The target is a protein containing a winged helix-turn-helix domain. Its site spans two helices and nearby loop residues, and the binder is a nanobody.

Target sequence: MSTNTKNQTNRILRYLRSGRGITPMSALTRFKCMRLAARIEELRDAGIRIHSRMMNRGGKRFACYSLA

Starting nanobody: QVQLQESGGGLVQAGGSLRLSCAASGSIEEYLSEGWYRQAPGKQRELVAAIILETINIYANSVKGRFTISRDNAANTVYLQMNSLKPEDTAVYYCNVRFRRGGSKVQEYWGQGTQVTVSS

Numbering is sequential along each chain, not by an antibody scheme. One target helix presents Lys6, Asn10, Leu13, Arg14 and Arg17, a largely basic surface. The other presents acidic Glu42 and Asp45, followed by small Ala46.

All structures and outcomes here are predicted, and none is measured. Each round mutates the incumbent, the best nanobody so far, and mutations carry forward only when the variant replaces it.

## Round 1

E30F and R100E replace binder residues that form salt bridges with target Lys6 and Asp45, respectively. Is predicted binding up, down or flat?

Down, sharply, and the variant cannot be placed reliably on the target. Both charge pairings are removed, and the new glutamate may repel Asp45.

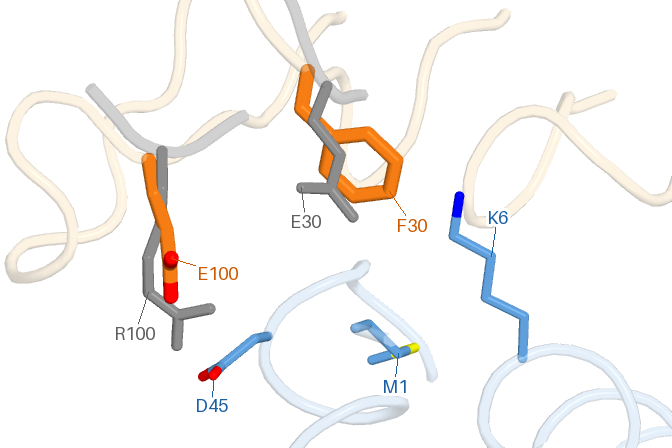
E30F and R100E near target Met1, Lys6 and Asp45, with old side chains gray, new ones orange and target residues blue. Only one of the repeated predictions is pictured each time, with dashes for its possible hydrogen bonds; the text follows the consensus of the predictions, so the two can differ.

## Round 2

I56V shortens a side chain lying against target Asn10 and Arg14. R98G removes one that hydrogen-bonds to the target's Asp45 backbone and covers Ala46 and Gly47. Does the pair improve complementarity?

No, predicted binding is far worse, with no dependable structure. Losing a whole arginine side chain plausibly costs more than losing a methyl group.

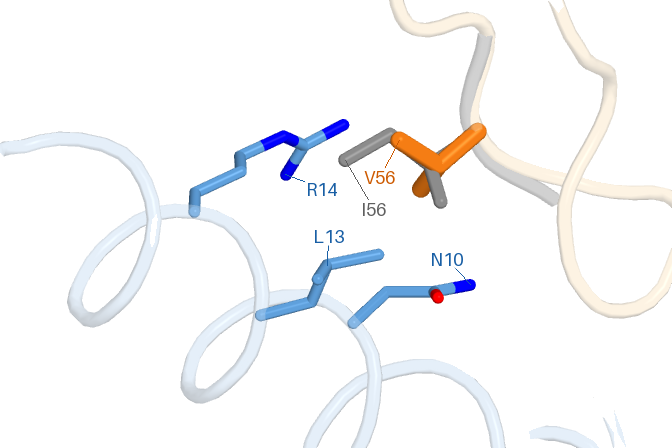
I56V beside target Asn10, Leu13 and Arg14.

## Round 3

E30D shortens the acid paired with target Lys6, T55E replaces a threonine touching Lys6 and hydrogen-bonding to Asn10, and I56V trims the contact with Asn10 and Arg14. Would these be expected to raise or lower binding?

Raise it, and all three enter the incumbent. Binder Glu55 forms a salt bridge with target Arg14, and Val56 adds target Leu13 to its contacts. Binder Asp30 only grazes the target, and Tyr59 loses a backbone hydrogen bond to target Arg17. An extra acid facing the basic helix may outweigh those losses.

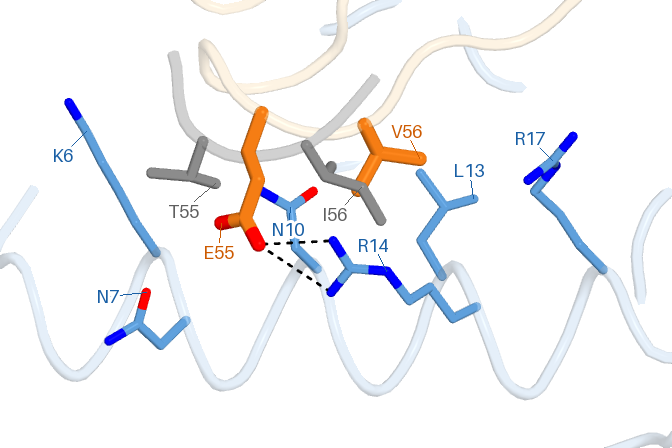
I56V and T55E with target Asn10, Leu13, Arg14 and their neighbors.

## Round 4

L32F enlarges a residue resting on target Asp45 and Ala46, I52R adds charge against Leu13 and Ile48, and E55T removes the partner of Arg14. True or false: these should favor binding.

False; they are predicted to disfavor it strongly, leaving no trustworthy complex. An arginine probably suits that hydrophobic patch poorly, and the missing salt bridge may add to the cost.

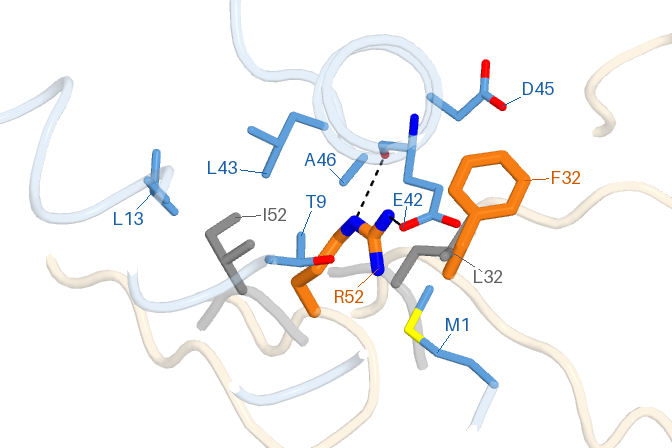
I52R and L32F with target Leu13, Asp45, Ala46 and nearby residues.

## Round 5

I58T changes the residue lying along target Arg17, while R100H and V106F change a salt bridge and a packing contact with target Asp45. Is modelled binding up, down or flat?

Down. Binder Thr58 leaves Arg17 and just brushes target Ile48, His100 makes no lasting contact, and Phe106 still meets Asp45. The lost packing and charge pairing likely outweigh new hydrogen bonds elsewhere.

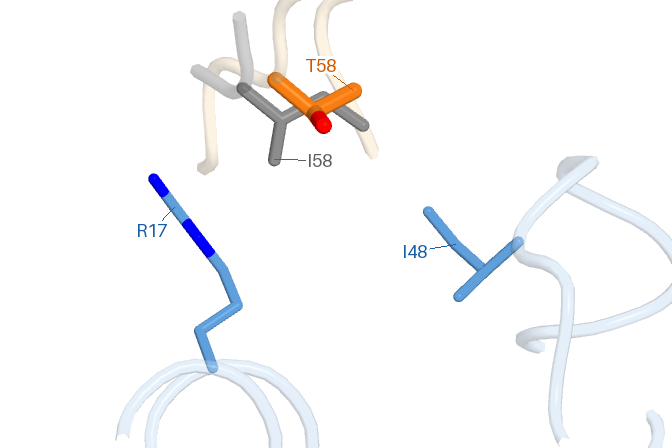
I58T beside target Arg17 and Ile48.

## Round 6

L32Y replaces the leucine on target Asp45 and Ala46, and V106I extends the valine on Asp45. Do they improve complementarity?

Yes, predicted binding improves, and both carry forward. Binder Tyr32 keeps the old contacts and also reaches target Met1 and Glu42. Binder Ile106 stays on Asp45, and Asp30 gains a hydrogen bond to the Met1 backbone. The ring's wider coverage is the likelier explanation, though neither mutation is tested alone.

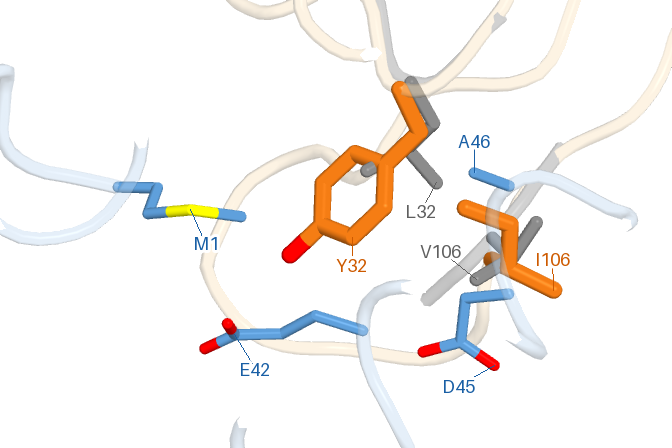
L32Y and V106I with target Met1, Glu42, Asp45 and Ala46.

## Round 7

S33I replaces a serine hydrogen-bonded to the target's Ala46 backbone. I52V shortens a residue that sits on target Leu13 and Ile48 and bonds to Asn10 through its backbone. Would they be expected to raise or lower binding?

Lower it greatly, and no convincing placement emerges. Isoleucine lacks serine's hydroxyl and may crowd Ala46, while valine may underfill the hydrophobic patch.

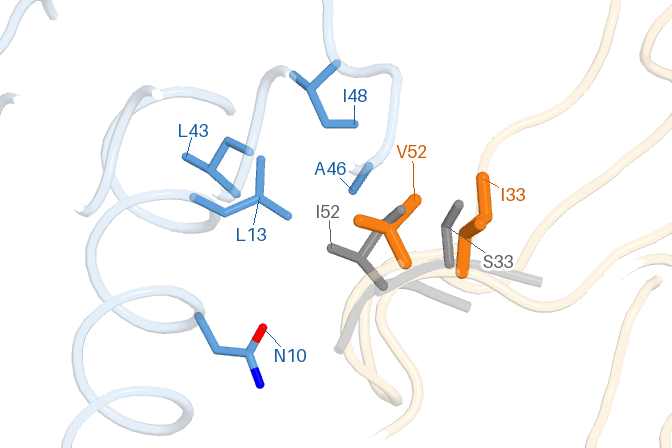
I52V and S33I with target Asn10, Leu13, Leu43, Ala46 and Ile48.

## Round 8

Y32F removes the hydroxyl from the ring spanning target Met1, Glu42, Asp45 and Ala46. V56S shrinks the residue against target Asn10, Leu13 and Arg14. True or false: these should favor binding.

False; computed binding weakens. Binder Phe32 keeps the same neighbors, but Ser56 trades its packing for a hydrogen bond to Asn10. Uncovering Leu13 is a plausible cause, although the tyrosine hydroxyl could also matter.

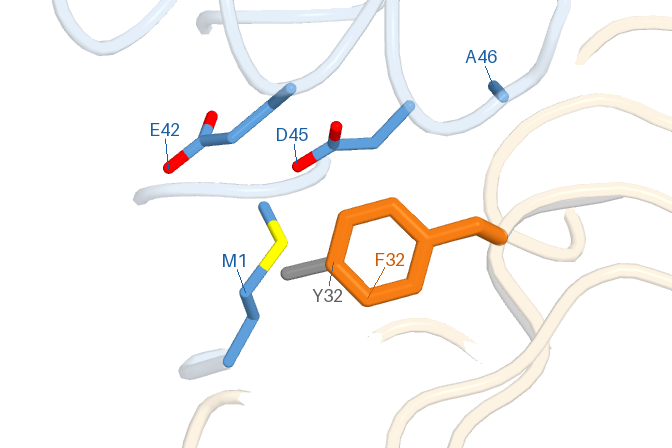
Y32F among target Met1, Glu42, Asp45 and Ala46.

## Round 9

E54D shortens an acid paired with target Lys6, K105R changes a residue with no regular contact, and I106V trims one against target Asp45. Is predicted binding up, down or flat?

Flat, so the incumbent stays. Binder Asp54 and Val106 keep their partners, and Arg105 finds none. Binder Arg100 loses its salt bridge to Asp45, which suggests that this pairing is dispensable here.

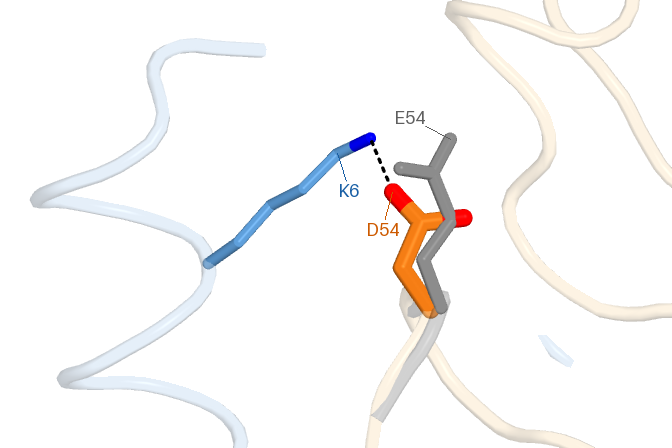
E54D beside target Lys6.

## Round 10

L53F enlarges the residue on target Met1, Thr9 and Asn10. E54G deletes a salt bridge to target Lys6, and V56T puts a hydroxyl by Asn10, Leu13 and Arg14. Does complementarity improve?

No, predicted binding is about unchanged, and nothing carries forward. Binder Phe53 leaves Asn10 but reaches target Lys6, Glu42 and Ala46. Binder Thr56 hydrogen-bonds to Asn10 and Arg14 while still covering Leu13. These gains may offset the missing salt bridge and lost backbone hydrogen bonds to Asn10.

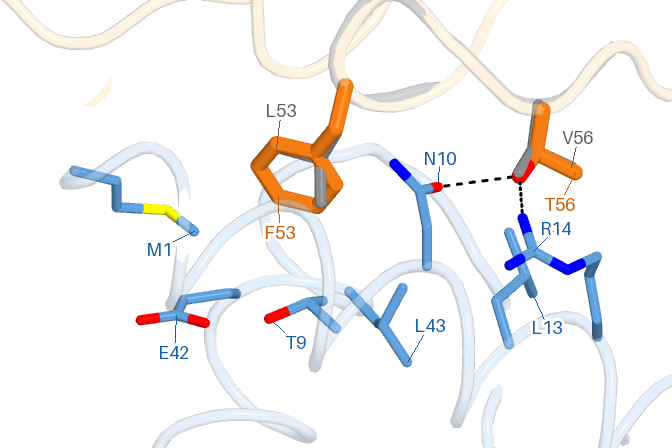
L53F and V56T with target Met1, Thr9, Asn10, Leu13, Arg14 and Glu42.

## Round 11

Y32F alters the ring between target Met1 and the acidic helix, E54M removes a partner of Lys6, and R98S shortens the arginine bonded to the Asp45 backbone. Would these be expected to raise or lower binding?

Lower it considerably, with no reliable arrangement. Round 10 tolerates losing the acid at binder position 54, so suspicion falls more on R98S, perhaps together with Y32F.

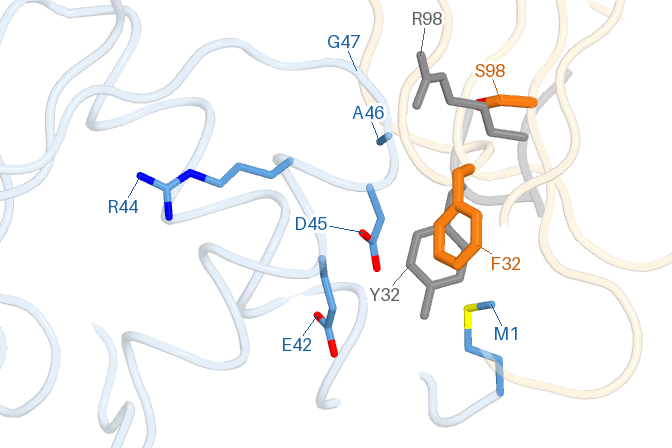
Y32F and R98S with target Met1, Glu42 and Arg44 through Gly47.

## Round 12

D30G removes an acid linked to target Lys6 and the Met1 backbone. I58T and I106M replace isoleucines resting on target Arg17 and Asp45, respectively. True or false: these should favor binding.

False; modelled binding falls steeply, and the geometry is too uncertain to explain why. I58T also appears in the round 5 decline, hinting that threonine fits poorly there.

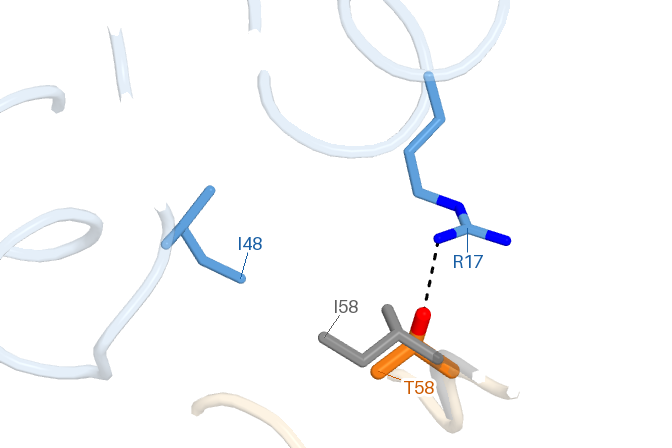
I58T near target Arg17 and Ile48.

## Round 13

L53G strips the side chain lying on target Met1, Thr9 and Asn10, and E55D shortens the partner of Arg14. N57F changes a residue without steady contact. Is predicted binding up, down or flat?

Far down, and the nanobody has no settled position. Glycine probably leaves a gap and loosens the loop, while aspartate may struggle to reach Arg14.

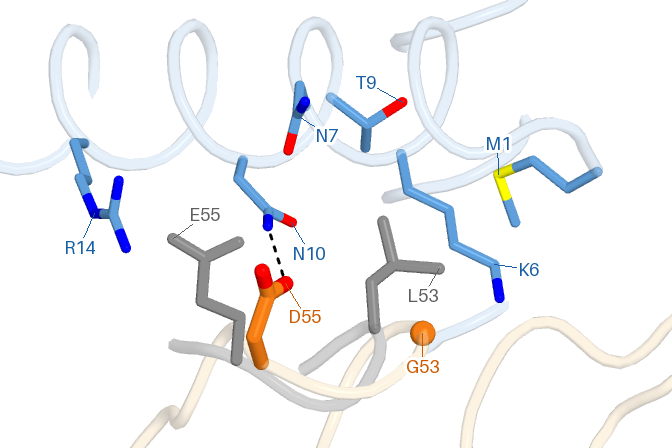
L53G and E55D with target Met1, Lys6, Asn7, Thr9, Asn10 and Arg14.

## Round 14

Y32W enlarges the ring on target Met1, Glu42, Asp45 and Ala46, and E55S removes the acid paired with Arg14. Do they improve complementarity?

No, predicted binding worsens greatly. Binder Trp32 touches the same residues, while Ser55 makes a hydrogen bond to target Asn10 in place of the salt bridge. That lost charge pairing is the most visible explanation, though tryptophan's bulk may contribute.

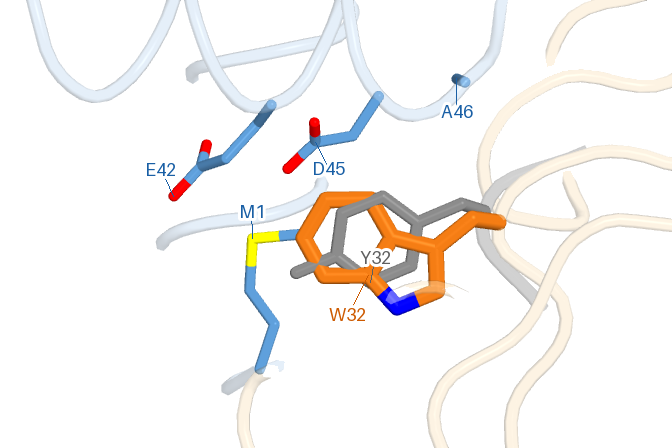
Y32W among target Met1, Glu42, Asp45 and Ala46.

## Round 15

Y32S removes the ring spanning target Met1 and the acidic helix, N57A trims a residue with no steady partner, and I58W enlarges the one on target Arg17. Would these be expected to raise or lower binding?

Lower it substantially. Binder Ser32 touches only target Ala46, and Leu53 loses its backbone bond to target Asn10. Binder Trp58 adds target Leu13, Ile48 and Leu67, and the Ala57 backbone bonds to Arg17, but these gains apparently cannot replace the ring.

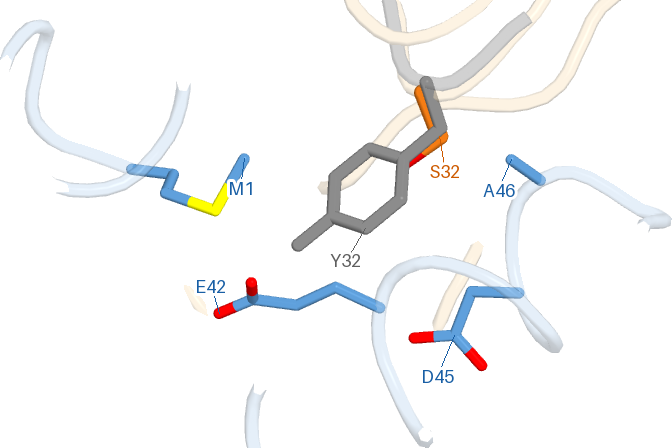
Y32S with target Met1, Glu42, Asp45 and Ala46.

## Round 16

I58G removes the side chain on target Arg17, and R98W replaces the arginine lying across target Asp45, Ala46 and Gly47. True or false: these should favor binding.

False; predicted binding is much weaker, with no credible placement. Tryptophan probably cannot reproduce arginine's hydrogen bond at the helix end, and glycine offers Arg17 little surface.

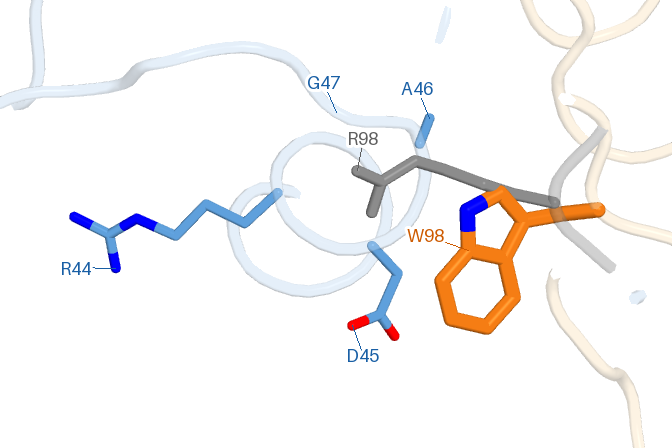
R98W, laid onto the earlier design's pose, beside target Arg44, Asp45, Ala46 and Gly47.

## Round 17

N57F adds a ring where there is no steady contact, and R98L replaces the hydrogen-bond donor to the target's Asp45 backbone. Is computed binding up, down or flat?

Down by a wide margin, with an uncertain complex. Every replacement of binder Arg98 so far accompanies a large drop. A long, positive donor likely suits the exposed carbonyls where the target helix ends.

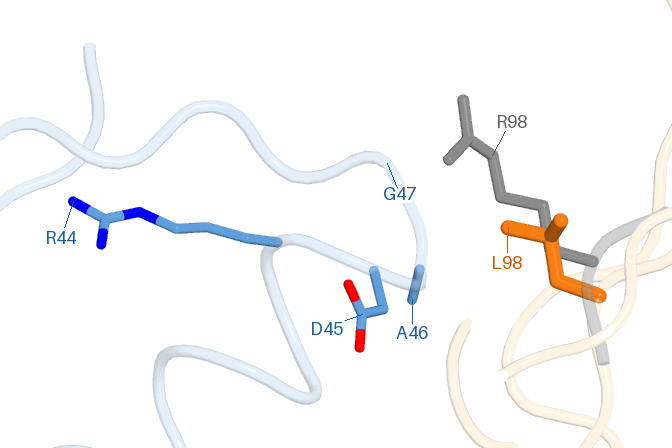
R98L beside target Arg44, Asp45, Ala46 and Gly47.

## Round 18

L53F changes the leucine on target Met1, Thr9 and Asn10, and V56T the valine on Asn10, Leu13 and Arg14. R101H alters a residue lacking a regular contact. Does complementarity improve?

No, predicted binding stays about level, and the incumbent remains. Binder Phe53 reaches target Glu42, Leu43 and Ala46, and Thr56 again bonds to Asn10 and Arg14. As in round 10, binder Ile52 loses its backbone bond to Asn10, so gains and losses may cancel.

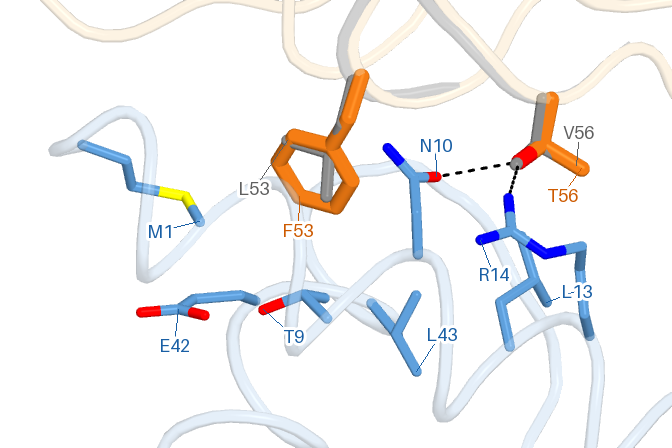
L53F and V56T with target Met1, Thr9, Asn10, Leu13, Arg14, Glu42 and Leu43.

## Round 19

Y31V and N57I change residues with no steady target contact, while L53F enlarges the leucine on target Met1, Thr9 and Asn10. Would these be expected to raise or lower binding?

Raise it, and all three are kept. Binder Phe53 retains leucine's contacts, including the backbone bond to Asn10, and adds target Lys6, Glu42 and Ala46. Binder Val31 and Ile57 merely skim target Lys6 and Arg17. The ring may pay off when binder Val56 is retained, but the other two mutations could also help by shaping their loops.

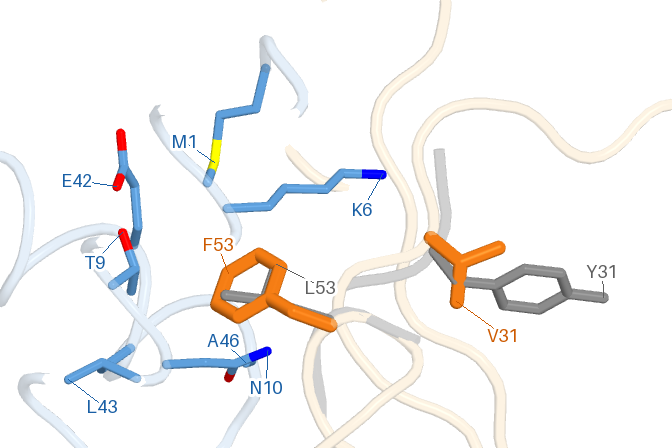
L53F and Y31V with target Met1, Lys6, Thr9, Asn10, Glu42 and Ala46.

## What the predictions favor

The round 19 design is the best overall, with far better predicted binding than the start. It carries E30D, Y31V, L32Y, L53F, T55E, I56V, N57I and V106I.

Final nanobody: QVQLQESGGGLVQAGGSLRLSCAASGSIEDVYSEGWYRQAPGKQRELVAAIIFEEVIIYANSVKGRFTISRDNAANTVYLQMNSLKPEDTAVYYCNVRFRRGGSKIQEYWGQGTQVTVSS

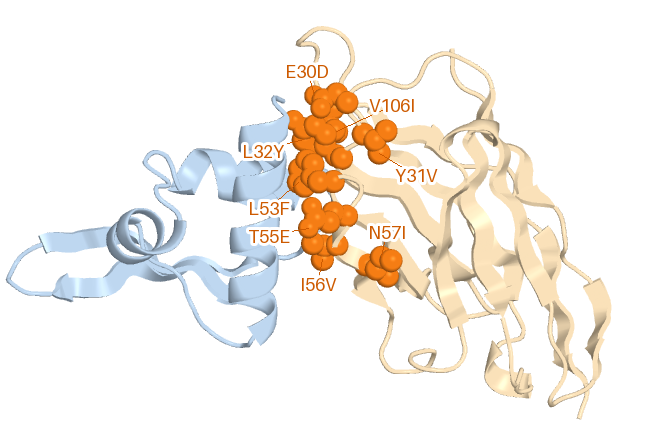
The final complex, with the target pale blue, the binder pale orange and side chains that differ from the start as orange spheres.

Because the mutations come in groups, each preference is an inference. The predictions favor aromatic rings that span the site, with binder Tyr32 and Phe53 both reaching from target Met1 to the acidic helix. At that helix's end, they favor binder Ser33 and Arg98 as hydrogen-bond donors to the target backbone.

Along the basic helix, they favor binder Glu55 opposite target Arg14, with nonpolar binder Ile52 and Val56 covering target Leu13 and binder Ile58 against target Arg17. Binder Asp30 and Glu54 pair with target Lys6, although position 54 appears forgiving. Threonine at binder position 56 and valine at 106 also seem tolerated.

The predictions argue against replacing binder Arg98, neutralizing Glu55, or cutting positions 32, 53, 56 or 58 down to very small side chains. They also disfavor variants with bulk at 33, positive charge at 52 or an acid at 100.